# Designing a minibinder for a glutaredoxin domain

The target is a glutaredoxin domain-containing protein from Gemmataceae, possibly just one domain of it.

Target sequence: MSKPIDWLYFRKSCTTCKKAKGFLEQEGAADAKETVDANKTKIGPAAALALLAGVTKVVAAKGKKVEVFDLKGGIPDEAALLARIIGPTGNLRAPTARVGKTMVVGFNEEAYQQEGLV

Starting minibinder, 80 residues: SYITAEMVKRAVEAGDPELIERVIEKIMAQYADEDDDIEELVEELLRMIRTGEYREDPERFARLAKAMVAMMEEREEESQ

Here is the predicted structure of the unmutated complex.
């Protein structure tokens, strides 16, 4: 049984977002509790870090590459984290989903499965 | 009609927003499903052109265009 997606940052025009949405629909995931349109709301580095309040793990996926950041003791390397979650336009990457105390940035089928989004 | 990094440089140097828009639209199709970063840059550059924001913040437009060109150059070198 999938975990509820508490917060979803999503852009309809983004190919990766379309893949993530298709995968979630294919696997029967429930709708996110809150969805933010990434075209209307830009989230820069400071705001992105603020969203990590209470987050204990960040899973940053790009294609087949998945990196895991353990935040239980605080953010150990802020620059490395930002490099993985901020896109080239200077804003938080889409899609980004919060599930409990985990933030999943980007899309990877195995990461979504492992973190309980499906 | 493959768009090269050099063609993008020339379009930007010409300063013709309609030409730049046409070139960037072709880049979107060319890199669809290949590179999320190039897609993100293309979408933002097109948005800046279509809204007129490129006139309000020309330095950001140039910076993003340079980033896109650099990424395209990397892909061209990898493909040979």
């Amino acid at each position: 049984m999938s975990k509820p997606i508490d917060w979803l940052y999503f852009r309809k025009s983004c190919t990766t977002c379309k893949k993530a949405k298709g995968f979630l629909e294919q696997e029967g995931a429930a709708d996110a509790k809150e969805t933010v349109d990434a075209n209307k709301t830009k989230i820069g580095p400071a705001a992105a870090l603020a969203l990590l309040a209470g987050v204990t793990k960040v899973v940053a996926a790009k294609g087949k590459k998945v990196e895991v950041f353990d935040l239980k003791g605080g953010i150990p390397d802020e620059a490395a984290l930002l490099a993985r979650i901020i896109g080239p336009t200077g804003n938080l990457r889409a899609p980004t989903a919060r599930v409990g105390k985990t933030m999943v940035v980007g899309f990877n089928e195995e990461a979504y499965q492992q973190e309980g989004l499906v | 009609s493959y768009i090269t990094a050099e063609m993008v440089k020339r379009a930007v140097e010409a300063g013709d927003p309609e030409l730049i828009e046409r070139v960037i639209e072709k880049i979107m199709a060319q890199y669809a499903d290949e590179d999320d970063d190039i897609e993100e840059l293309v979408e933002e550059l097109l948005r800046m052109i279509r809204t007129g924001e490129y006139r309000e913040d020309p330095e950001r437009f140039a910076r993003l265009a340079k980033a896109m060109v650099a990424m395209m150059e990397e892909r061209e070198e990898e493909s040979q």

The site lies mostly in the target's loops, including R11, S13, G87 to T89 and R93, along with helical T15, T16 and K19, and K62 in a strand. The binder faces it mainly with its acidic third helix. Every complex described here is a model and every binding outcome a prediction, not a measurement.

Edits always refer to the binder. Each step is made from, and compared with, the running best, initially the starting design.

## Step 1: D36E

D36, in helix 3, hydrogen-bonds to target T16. Lengthening it to glutamate is predicted to be beneficial, and the edit is carried forward.

E36 trades that bond for a salt bridge with target R93, probably because the extra methylene extends its reach. Elsewhere, binder M71 settles against target P88, and binder R47 approaches the similarly charged target K42.

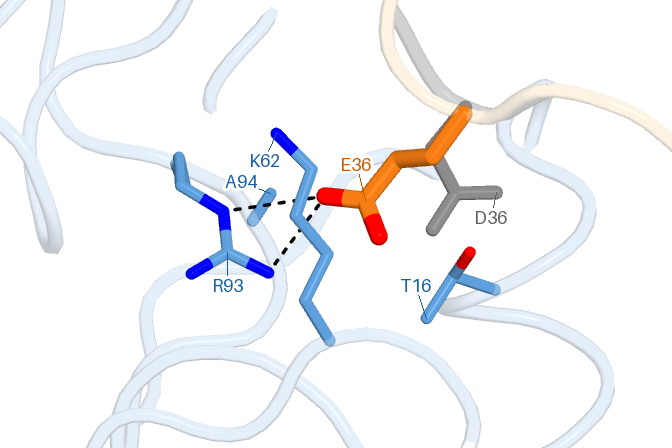
D36E beside target T16, K62 and R93, with the old side chain gray, the new one orange and target residues blue. In every panel, a dashed line is a polar contact in that particular model; the text goes by what most predictions agree on, which may be fewer bonds.

## Step 2: D33E + E36Y + E40V

Loop residue D33 touches target T15 and pairs with K19. E36 pairs with target R93, while E40, also in helix 3, lies along target G87 to T89 and hydrogen-bonds to T89's backbone and side chain. The combination is computed to be strongly unfavorable.

E33 still touches T15 and K19, and Y36 rests against target C14, T16, R93 and A94, but V40 reaches only P88. The new packing apparently cannot replace the lost salt bridges and T89 bonds.

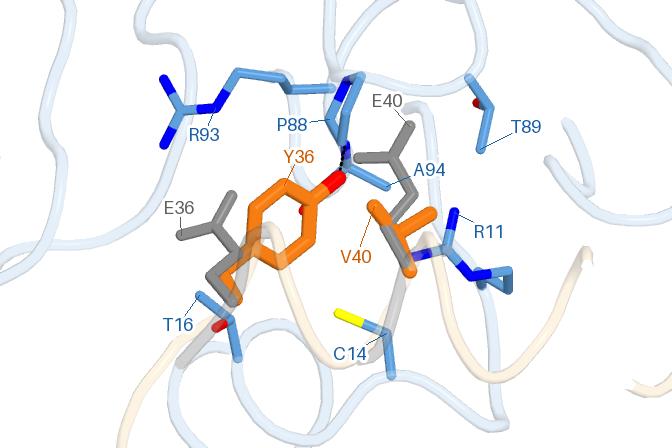
E36Y + E40V with target T16, P88, T89, R93 and A94.

## Step 3: D37L

D37, in helix 3, forms a salt bridge with target K62 and touches P88. Leucine is strongly disfavored by the calculation.

L37 contacts target K62, P88 and R93 but offers no countercharge. Since the two side chains are similar in shape, losing the charge is the likely cause. Binder R75 also ends up near K62, a possible repulsion.

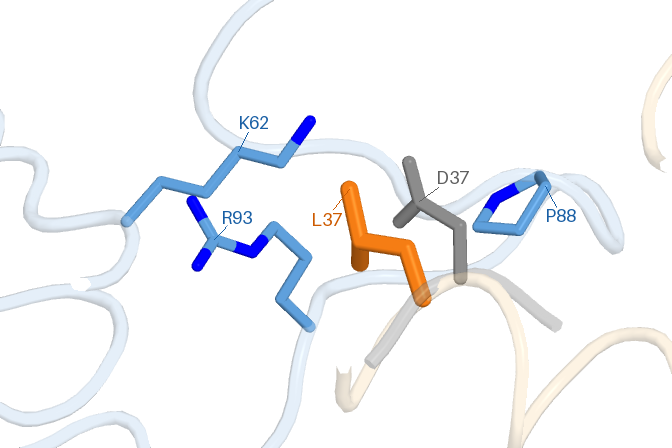
D37L with target K62, P88 and R93.

## Step 4: E39K + L41E + E43V

Along helix 3, E39 hydrogen-bonds to target T15, L41 touches target P88, and E43 pairs with target R11 while resting on S13. These edits are expected to hurt badly.

The model no longer places the binder reliably, so new contacts cannot be read. A lysine facing a basic surface is one plausible problem, but no edit is isolated.

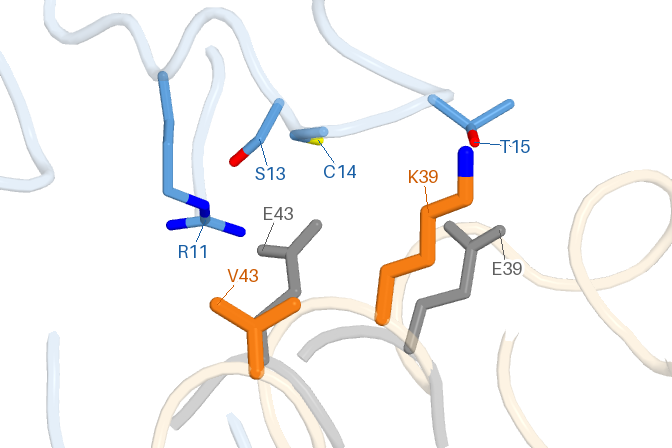
E43V + E39K overlaid on the earlier design's pose, near target R11, S13 and T15.

## Step 5: E25K

E25, in helix 2, has no consistent contact with the target. Reversing its charge is predicted to be neutral, and the running best stands. K25 finds no partner either, which probably explains the tolerance.

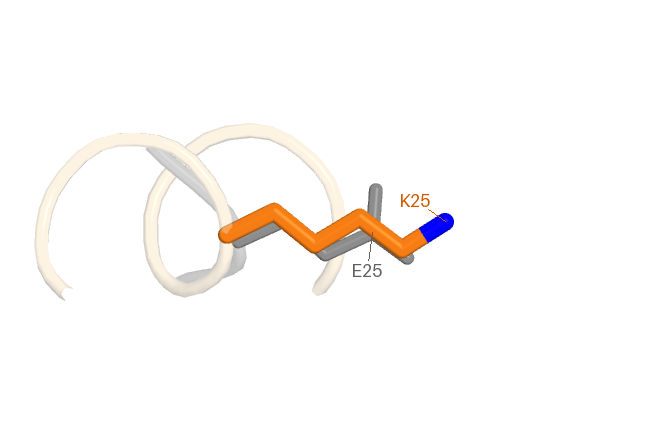
E25K, with no target residue near enough to draw.

## Step 6: E36Q + E43S + R60A

E36 and E43 pair with target R93 and R11, respectively, and R60, in helix 4, hydrogen-bonds to the backbone of target T89. The set is computed to be unfavorable.

Q36 only grazes the target, S43 hydrogen-bonds to target S13, and A60 loses contact. Neutral side chains cannot form salt bridges, which may explain the decline, though the missing backbone bond could contribute.

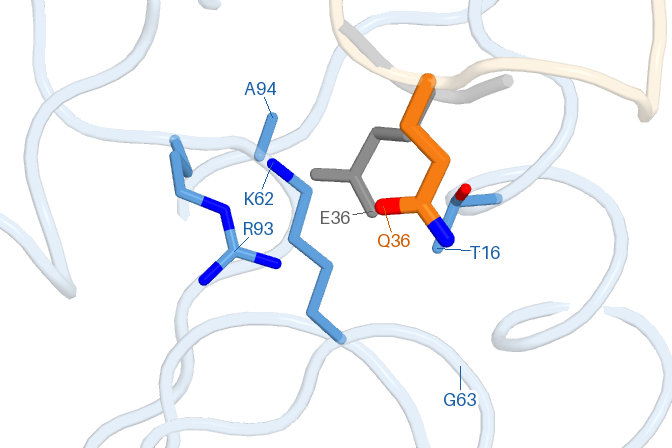
E36Q with target T16, K62, G63 and R93.

## Step 7: E39V + E40Q + E43I

These helix 3 glutamates engage target T15, the G87 to T89 loop, and R11 and S13, respectively. Replacing them is predicted to be highly deleterious.

No dependable binding arrangement emerges. Stripping so much negative charge from the helix probably spoils its match to the basic site.

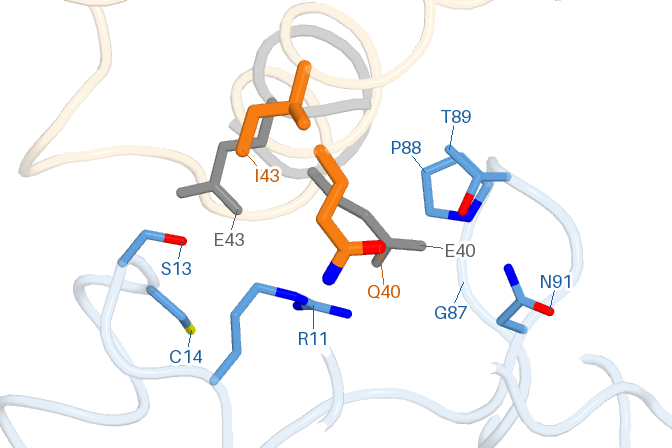
E40Q + E43I with target R11, S13, P88 and T89.

## Step 8: D33S

D33 touches target T15 and forms a salt bridge with K19. Serine is expected to neither help nor hurt, and is not kept.

S33 merely brushes those residues, so this salt bridge appears dispensable, unlike the one at position 37.

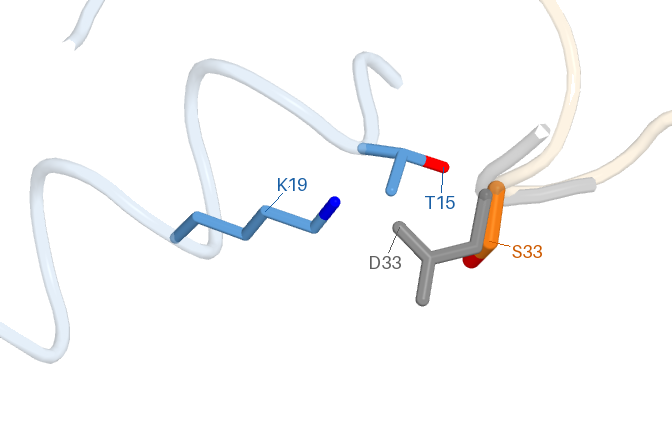
D33S with target T15 and K19.

## Step 9: D33E + E36S + E39H

D33 pairs with target K19, E36 with target R93, and E39 hydrogen-bonds to target T15. The calculation strongly disfavors this combination.

The binder shifts. E33 makes only glancing contact, S36 meets target C14 and T16, and H39 meets target S13. Binder D37 and E40 leave target P88 and pair with R93 and R11, respectively. The original acids at 36 and 39 may help hold the helix in register.

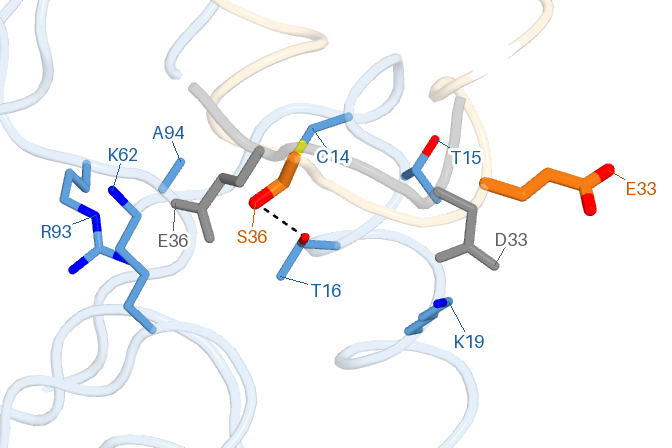
E36S + D33E with target C14, T15, T16, K19 and R93.

## Step 10: Y2H + M28R + R47L

Y2, in a loop, and M28, in helix 2, have no lasting target contacts. R47, in helix 3, sits near the positive charge of target K42. The trio is computed to be favorable, and all three edits join the running best.

L47 rests against target N39, while H2 and R28 remain unengaged. Binder E43 loses its salt bridge to target R11. Relief of repulsion at position 47 is the most visible explanation, but R47L is not tested alone.

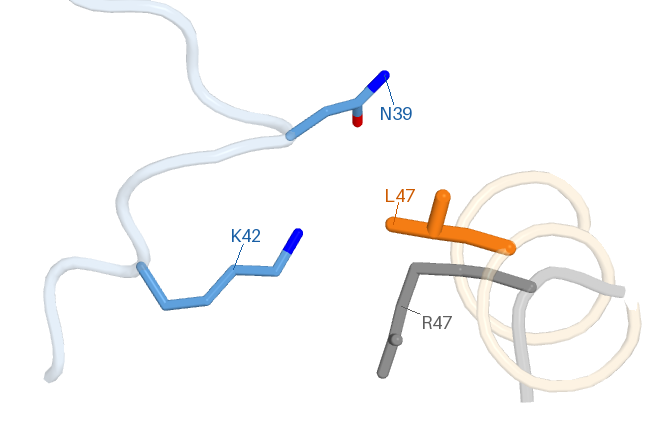
R47L with target N39 and K42.

## Step 11: E39P + E40Q + L41M

E39 and E40 hydrogen-bond to target T15 and T89, respectively, and L41 leans on target P88. The edits are predicted to be severely deleterious.

The binder's placement becomes uncertain. Proline may distort helix 3, and the loss of two acids may also matter, as suspected in step 7.

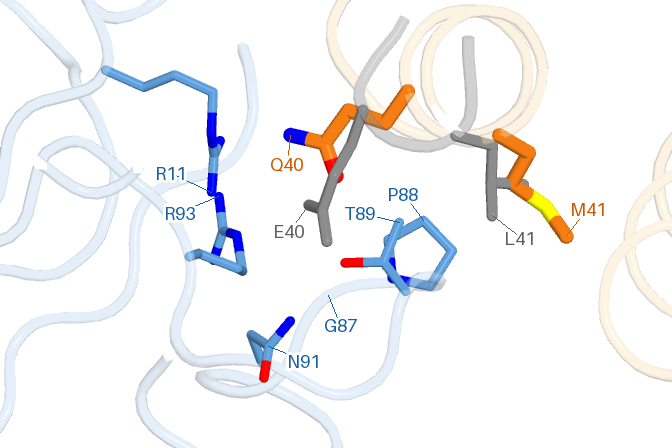
E40Q + L41M with target G87, P88 and T89.

## Step 12: E43D + A67R + M68L

E43 now touches and hydrogen-bonds to target S13. A67 and M68, in helix 4, lack regular target contacts. The set is predicted to be neutral and is not adopted.

D43 keeps the S13 bond and pairs with target R11, R67 reaches target P88, and L68 stays unengaged. The added contacts bring no evident gain.

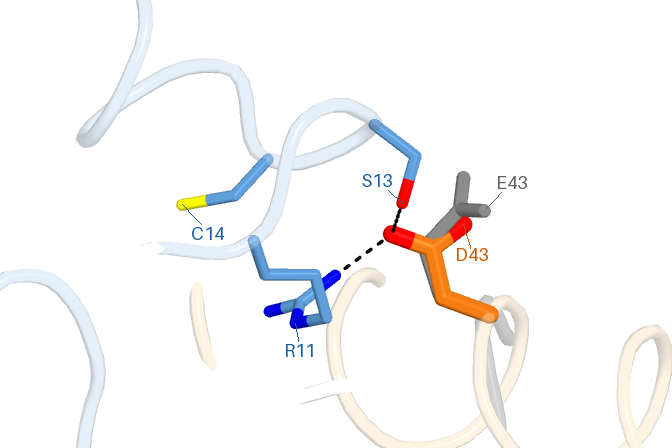
E43D with target R11, S13 and C14.

## Step 13: A11V + E43D + A67R

A11, in helix 1, lies off the interface, as does A67, while E43 bonds to target S13. This variant is neither favored nor disfavored by the calculation, so the running best stays.

D43 again pairs with target R11, and V11 finds no partner. Binder R67 and R28 bond to the backbones of target P88 and S13, respectively. Losses may offset these gains: binder E36 leaves target K62, and binder R60 releases target T89.

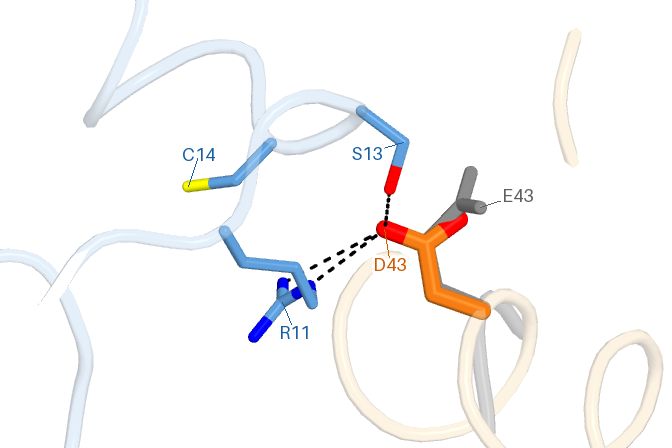
E43D beside target R11, S13 and C14.

## Step 14: I24A + E43D + L46I

I24, in helix 2, and L46, in helix 3, make no persistent target contact, whereas E43 meets target S13. The edits are expected to make little difference and are set aside.

D43 retains the S13 hydrogen bond, and A24 and I46 stay off the interface, consistent with the unchanged prediction.

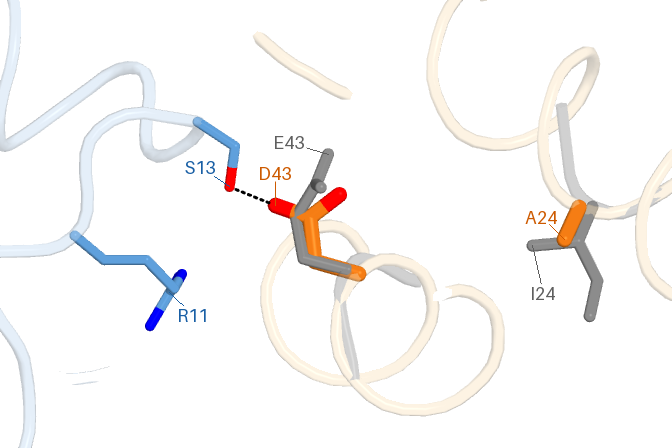
E43D + I24A with target R11 and S13.

## Step 15: E40D + R60I + L64E

All three residues converge on target T89: E40 and R60 through hydrogen bonds, and L64, in helix 4, through packing. The changes are computed to be very unfavorable.

The model gives no trustworthy docking. Aspartate may be too short to bond to T89, isoleucine's side chain cannot hydrogen-bond, and glutamate puts a charge at a packing position. Any of these could contribute.

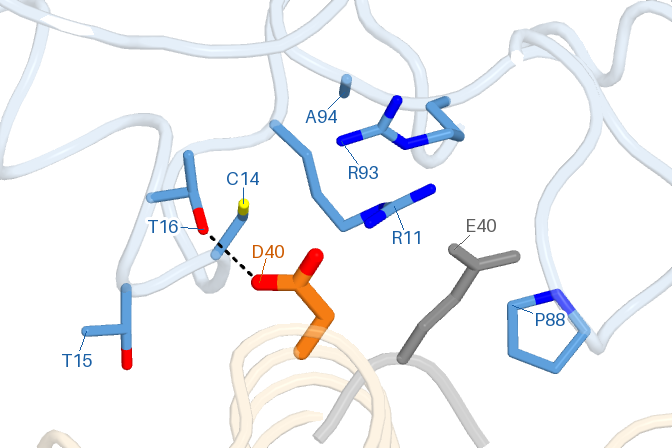
E40D with target R11, T16, P88 and R93.

## Step 16: A67R

A67 has no stable partner on the target. Arginine here, on its own, is predicted to be neutral and is not retained.

R67 lies against target P88 and bonds to its backbone, while binder R60 loses its bond to target T89. One backbone bond seems simply to replace another.

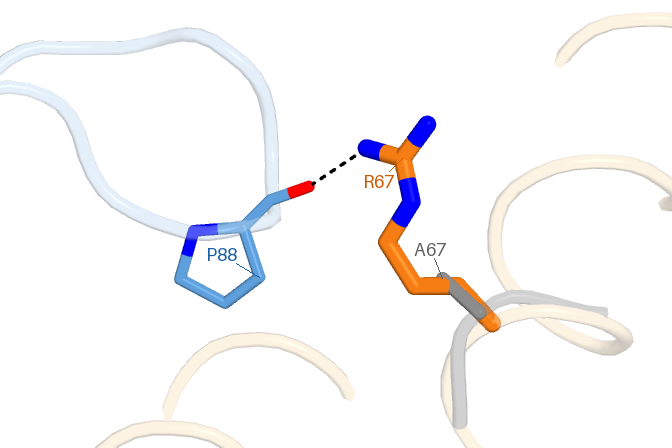
A67R with target P88.

## Step 17: E43D

E43 rests on target S13 and hydrogen-bonds to it. Shortening it is computed to be neither favorable nor unfavorable, so glutamate stays.

D43 keeps the hydrogen bond and adds a salt bridge to target R11. The contacts do not explain why this brings no benefit.

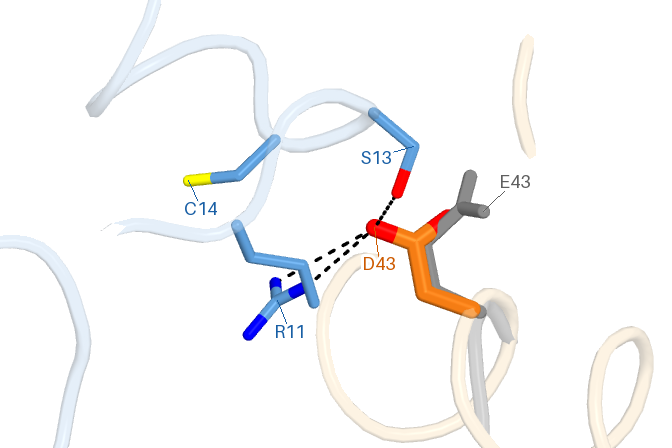
E43D near target R11, S13 and C14.

## Step 18: A11V + E25K + E77A

These positions, in helices 1, 2 and 4, have no sustained target contact. The edits are predicted to be neutral and are not kept.

The new side chains also stay clear of the target. Binder R60 loses its bond to target T89, suggesting that this bond is not essential.

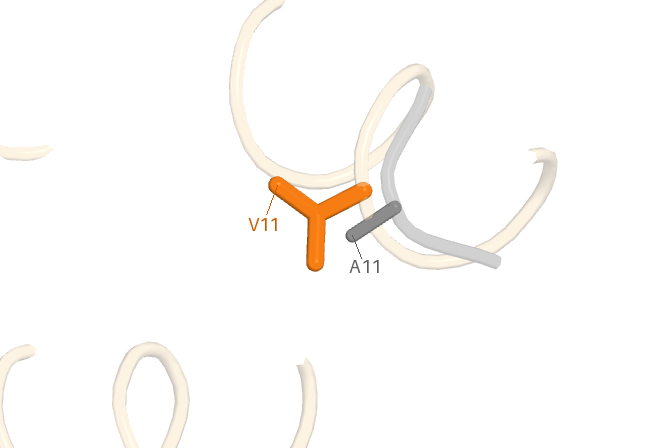
A11V, with no target residue within drawing distance.

## What this target wants from a binder

The overall best design comes from step 10 and carries Y2H + M28R + D36E + R47L. The calculation strongly favors it over the start, and its interface is modeled with confidence.

Final sequence: SHITAEMVKRAVEAGDPELIERVIEKIRAQYADEDEDIEELVEELLLMIRTGEYREDPERFARLAKAMVAMMEEREEESQ

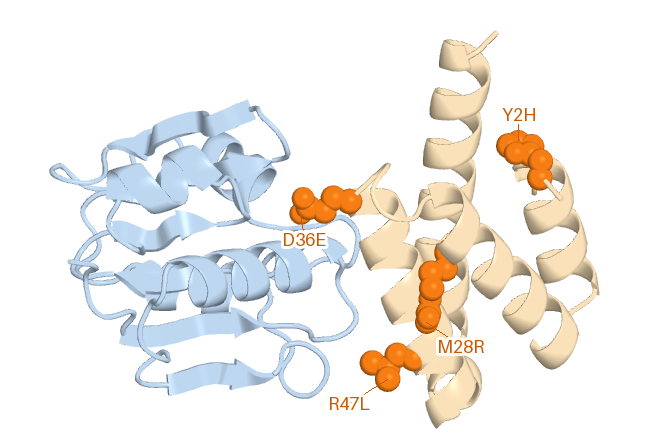
The final complex, with the target pale blue, the binder pale orange and side chains that differ from the start as orange spheres.

The predictions favor an acidic helix laid across the target's basic, hydroxyl-bearing surface. Single edits give the clearest evidence: position 36 prefers glutamate to aspartate, apparently to reach target R93, and position 37 strongly prefers aspartate, paired with target K62, to leucine. Glutamates also appear important at 39, bonding to target T15, and at 40, bonding to T89. Every variant that replaces either fares far worse, although each carries other edits too.

Around these acids, the favored design sets nonpolar L41 and M71 against target P88, and L64 against target T89. Near target K42, it offers E44 as a salt bridge partner and has leucine at 47, touching target N39, in place of a positive charge. Position 43 accepts either acid for its bond to target S13. The D33 salt bridge and the R60 backbone bond look optional.

The predictions argue against removing or reversing the central negative charges, exchanging them for hydrophobic packing, or disturbing several partners of target T89 at once. Edits confined to positions away from the interface change little, and an extra contact at 43 or 67 does not by itself improve predicted binding.